Editing a nanobody against a DUF5615 domain protein

The target is a DUF5615 domain-containing protein from Alphaproteobacteria: MRFVVDANLPPDIADWLRSRGHDAVAVRDLGLRESPDGPIWDAALARGAVVITKDADFAMWALSRDPAPRIVWLRTGNLRRRAQLEHLDKVWLSVLNRLANDAPIVEVW

The starting binder is a nanobody (VHH): QVQLVESGGGLVQAGGSLRLSCGASGTSLRVIITGWYRQASGKQRELVASILDGGRTYYADSVKGRFTISRDNAKNTVYLQMNSLKPEDTAVYYCKALVYAGGRTEYYWGQGTQVTVSS

Residues are numbered sequentially along each chain, not by an antibody scheme. All structures and effects on binding here are computed, not measured.

The site includes a helical stretch of the target from A56 to S64, strand residues W73, I105 and E107, and loop residues R75 and P104. In the starting model, the binder's I33, L47, L52 and Y107 lie against the helix, and its Y37 hydrogen bonds to the backbone of target L63. Binder L98 rests on target P104 and I105, and binder I32 on E107. Salt bridges join binder R30, D53 and R56 to target E107, R75 and D57, respectively.

Each variant is built on the reference, meaning the best design so far, and compared with it.

1. S50A and Y100W come together. Binder S50, in CDR2, grazes target M60 and L63, while Y100, in CDR3, grazes target R98. The pair is predicted to strongly disfavor binding. The variant has no reliable docked structure, and either the lost hydroxyl at 50 or the larger ring at 100 could be responsible.

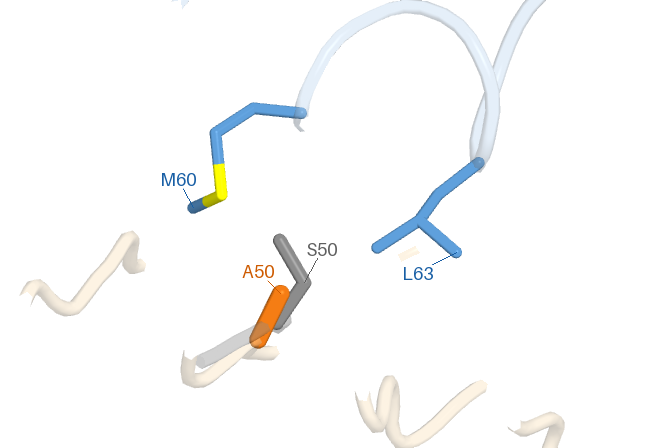
S50A near target M60 and L63, with the old side chain gray, the new one orange and target residues blue. These views use one predicted model apiece and draw its polar contacts as dashes; a bond that most other predictions lack is treated as absent in the text.

2. S50M alone replaces that small serine, at the edge of target M60 and L63, with a long hydrophobic side chain. The change is predicted to hurt binding badly. No convincing complex emerges. Although the neighbors are greasy, there may be too little room for methionine.

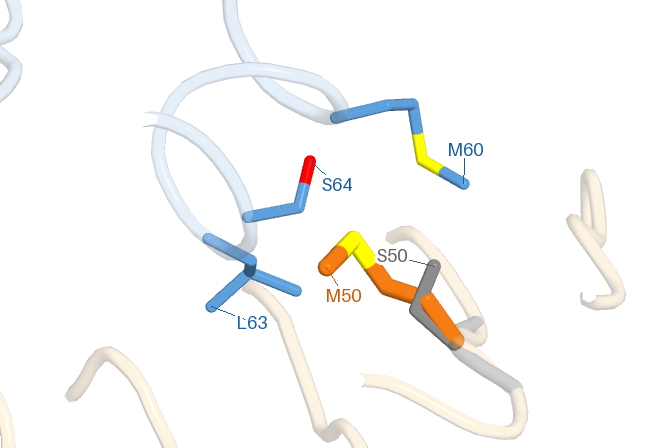
S50M laid onto the reference pose, with target M60, L63 and S64.

3. K96I edits the base of CDR3, where the lysine lightly touches target L63. Predicted binding is far down against the reference. The model cannot place this variant with confidence. Such a faint contact hardly explains the loss, so the lysine may help support the binder's own loop.

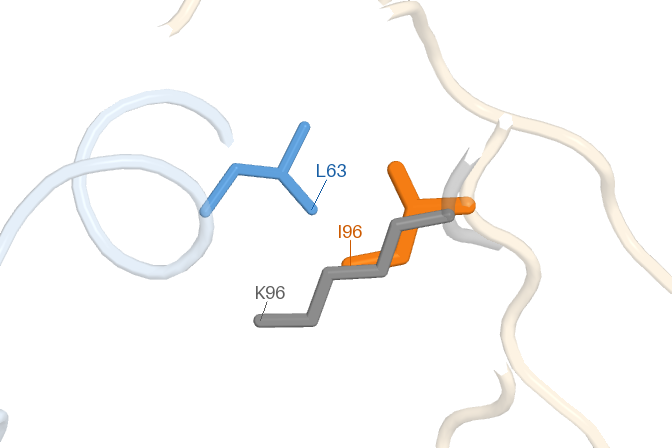
K96I laid onto the reference pose, beside target L63.

4. R30K edits a CDR1 arginine that forms a salt bridge with target E107 and sits near the like-charged R75. The variant is predicted to underperform the reference by a wide margin. K30 loses the bridge but remains near R75, and binder K96 now presses on target L63. Lysine's shorter reach probably leaves it with the repulsion and without the compensating attraction.

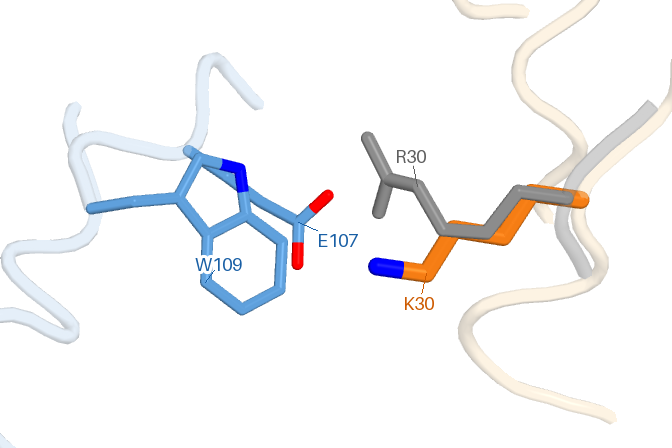
R30K with target E107 and W109.

5. I33L reshapes a CDR1 side chain that rests against target A59 and L63. The result is a stronger predicted hit, and it becomes the reference. L33 keeps the L63 contact and gives up A59. Leucine branches farther from the backbone and may fit the helix more comfortably, though the contacts alone do not explain the gain.

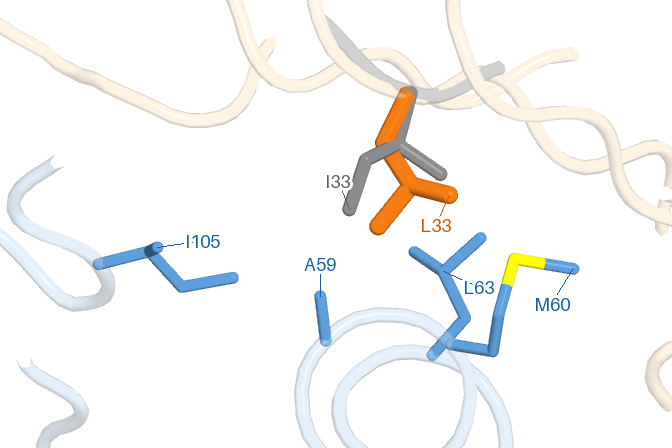
I33L among target A59, M60, L63 and I105.

6. R56W puts an aromatic ring in CDR2, where the arginine pairs with target D57. In the model, this edit heavily disfavors binding. It yields no dependable pose. Tryptophan cannot replace the charge pairing, which is a likely cause.

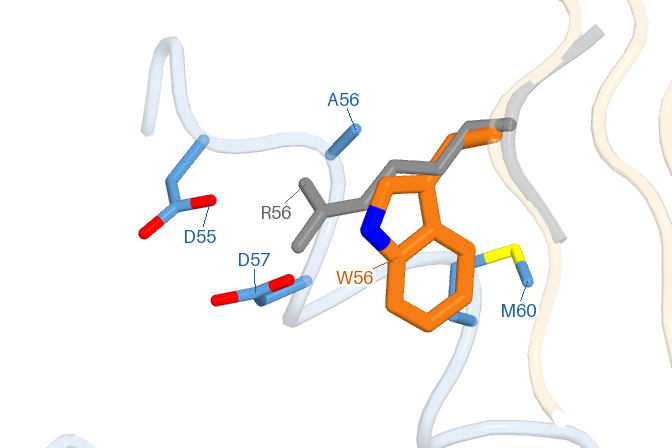
R56W laid onto the reference pose, with target D55, A56, D57 and M60.

7. V99I enlarges a CDR3 residue that has no consistent contact with the target. The change is predicted to be about neutral for binding, and the reference stays. I99 makes no lasting contact either, so its extra carbon apparently has nothing on the target to engage.

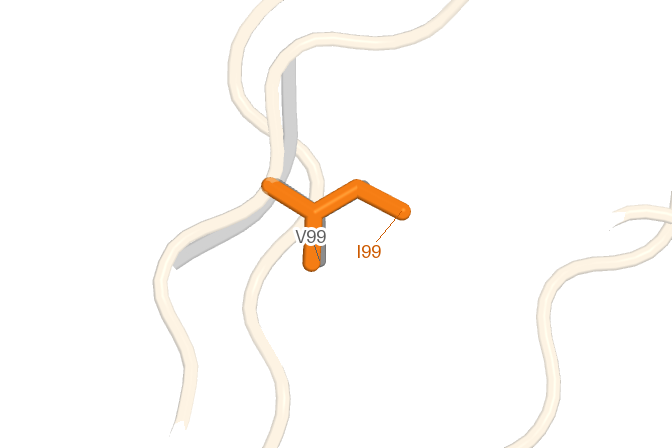
V99I, with no target residue close enough to be drawn.

8. G54T is combined with V99I. Binder G54, in CDR2, brushes target R75, and V99 has no regular partner. Predicted binding is up, and both edits enter the reference. T54 still only brushes R75 and I99 stays out of contact, but binder R56 now also leans on target M60. Since V99I alone is neutral, G54T is the likelier contributor, though it is never tested by itself. Replacing a flexible glycine may settle the loop that carries R56.

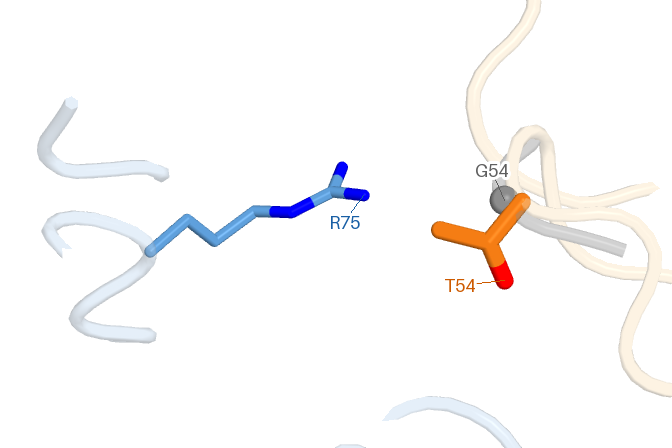
G54T beside target R75.

9. R56Y replaces the arginine that now both pairs with target D57 and lies against M60. The variant is predicted to fall far short of the reference. No trustworthy complex is found. Tyrosine can donate a hydrogen bond, but like tryptophan it offers the aspartate no positive charge.

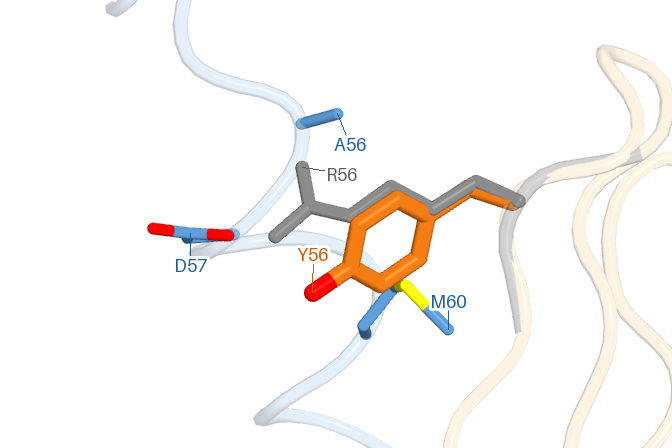
R56Y laid onto the reference pose, with target A56, D57 and M60.

10. R56K puts lysine at the same spot, next to target D57 and M60. It is a comparable predicted hit, and the reference keeps its arginine. K56 holds the salt bridge while losing the M60 contact. Alongside the aromatic variants, this suggests that charge is the main requirement here.

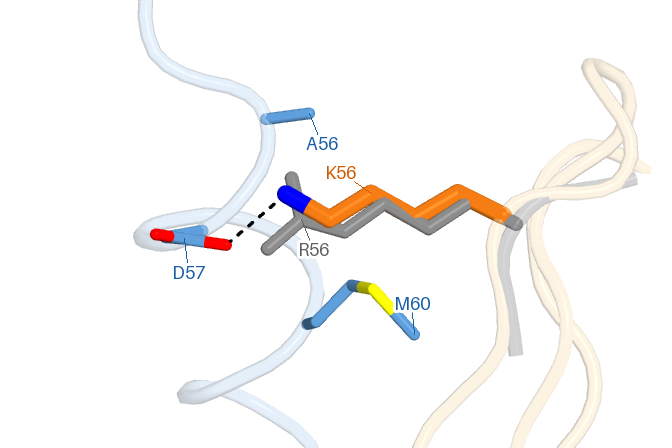
R56K with target A56, D57 and M60.

11. Y58F removes the hydroxyl from a CDR2 tyrosine that skims target M60. Its computed influence on binding is roughly neutral, so Y58 stays. F58 skims M60 in the same way, suggesting that the hydroxyl adds little to the interface.

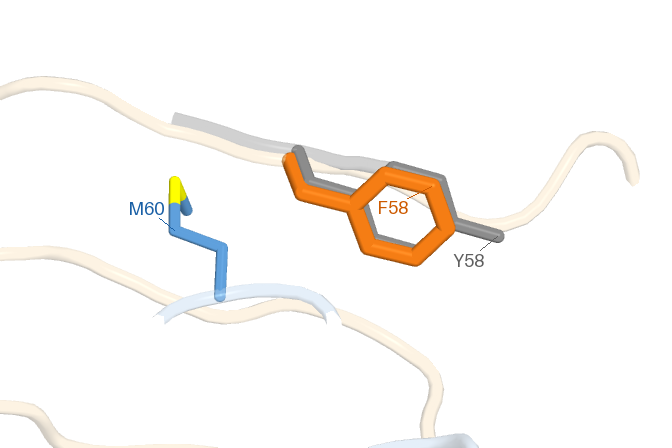
Y58F beside target M60.

12. L52P and R56L both edit CDR2. Binder L52 sits against target M60 and W73, while R56 engages D57 and M60. Together the changes are predicted to hurt binding severely. The variant has no credible docked arrangement. Leucine cannot form the salt bridge and proline may distort the loop, but their effects cannot be separated.

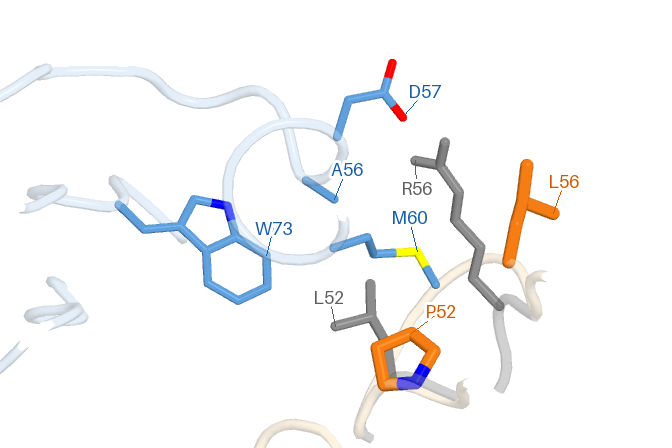
L52P and R56L laid onto the reference pose, with target A56, D57, M60 and W73.

13. G35T adds a side chain at the end of CDR1, where glycine just reaches target L63. Predicted binding drops far below the reference. The model settles on no clear pose. The absence of a side chain may be what leaves room for L63 or for neighboring binder residues.

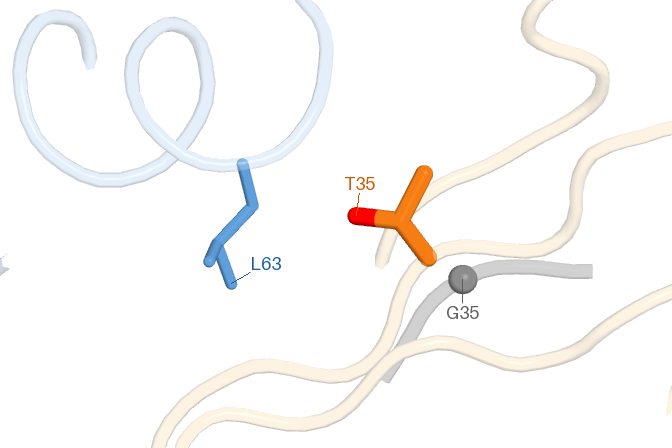
G35T near target L63.

14. R30H returns to the arginine that bridges to target E107 near R75. The variant is predicted to underperform the reference. H30 makes only glancing contact with E107 and W109. As with lysine, the salt bridge is gone, which points to a need for arginine's reach and charged tip. The loss is milder than with lysine, perhaps because a mostly neutral histidine avoids repelling R75.

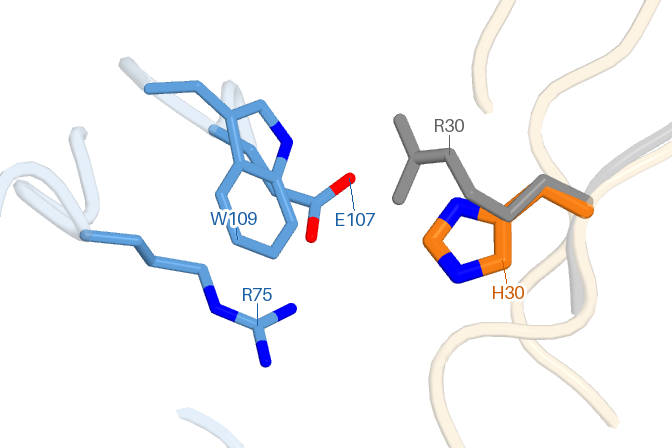
R30H with target R75, E107 and W109.

15. S50R puts a long, charged side chain where serine grazes target M60 and L63. This is a much weaker predicted hit. Its placement on the target is unresolved. Crowding would fit both this result and S50M, and a charge beside hydrophobic residues could add to the cost.

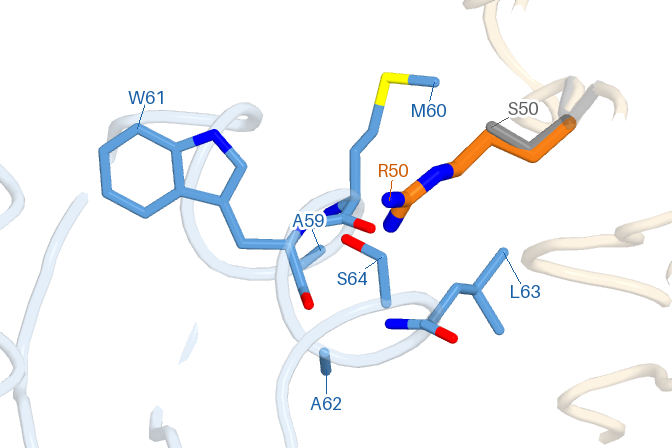
S50R laid onto the reference pose, with target A59, M60, W61, A62, L63 and S64.

16. L52M swaps the leucine lying against target M60 and W73 for a longer, unbranched side chain. The edit is predicted to disfavor binding. M52 keeps those partners and reaches target A56 and A59 too, but binder L33 loses a contact it has with M60 in the reference. Touching more residues need not mean fitting better, and methionine may disturb the neighboring packing.

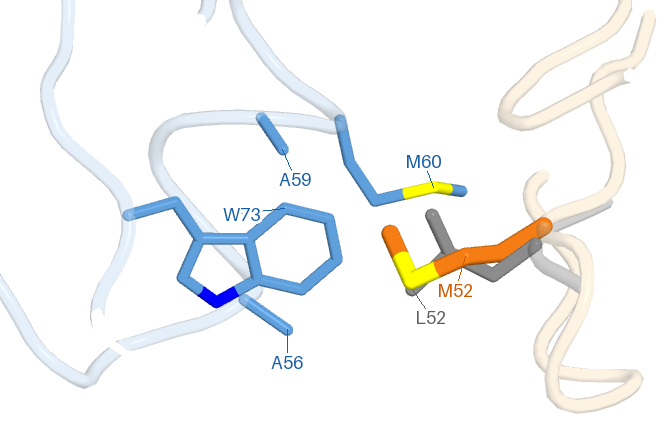
L52M among target A56, A59, M60 and W73.

17. Y100E edits the CDR3 tyrosine, which in the current reference rests against target R98. The change is predicted to help binding and is carried forward. E100 forms a salt bridge with R98, although it also lies near the like-charged target E107. The new attraction appears to outweigh that repulsion.

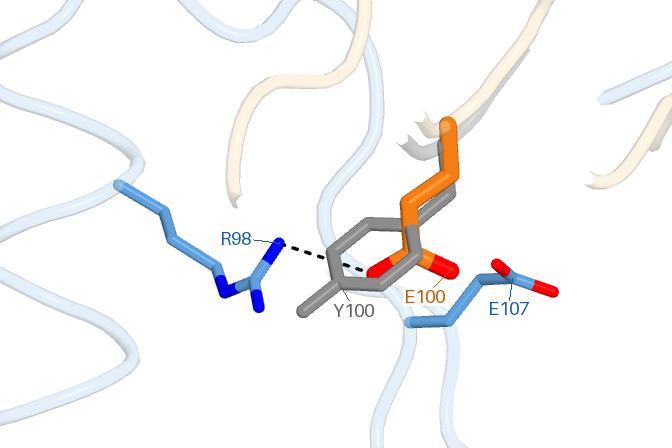
Y100E with target R98 and E107.

The best design overall carries I33L, G54T, V99I and Y100E. It has a confidently modelled interface and is predicted to bind far better than the starting nanobody.

Its sequence is: QVQLVESGGGLVQAGGSLRLSCGASGTSLRVILTGWYRQASGKQRELVASILDTGRTYYADSVKGRFTISRDNAKNTVYLQMNSLKPEDTAVYYCKALIEAGGRTEYYWGQGTQVTVSS

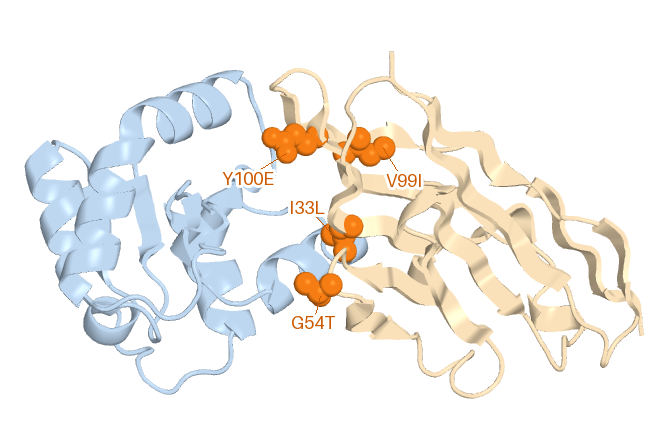
The final complex, with the target pale blue, the binder pale orange and the side chains that differ from the start as orange spheres.

For this target, the predictions favor a close hydrophobic fit around M60 and L63. Binder leucines at 33 and 52 do better than isoleucine and methionine, respectively. The binder's Y37 and L47 also meet L63, while its L98 and Y107 cover the patch around target P104, though these positions go untested.

Around that core, the predictions favor complementary charges: arginine at binder 30 for target E107, arginine or lysine at 56 for D57, and glutamate at 100 for R98. Binder D53 pairs with R75 in both the starting and final models. Threonine at 54 is favored in the company of I99, while the conservative swaps at 58 and 99 matter little by themselves.

The modelled results argue against enlarging binder G35 or S50, replacing K96 with isoleucine, or giving up the salt bridges at 30 and 56. Even an edit that preserves charge needs the geometry to reach its partner.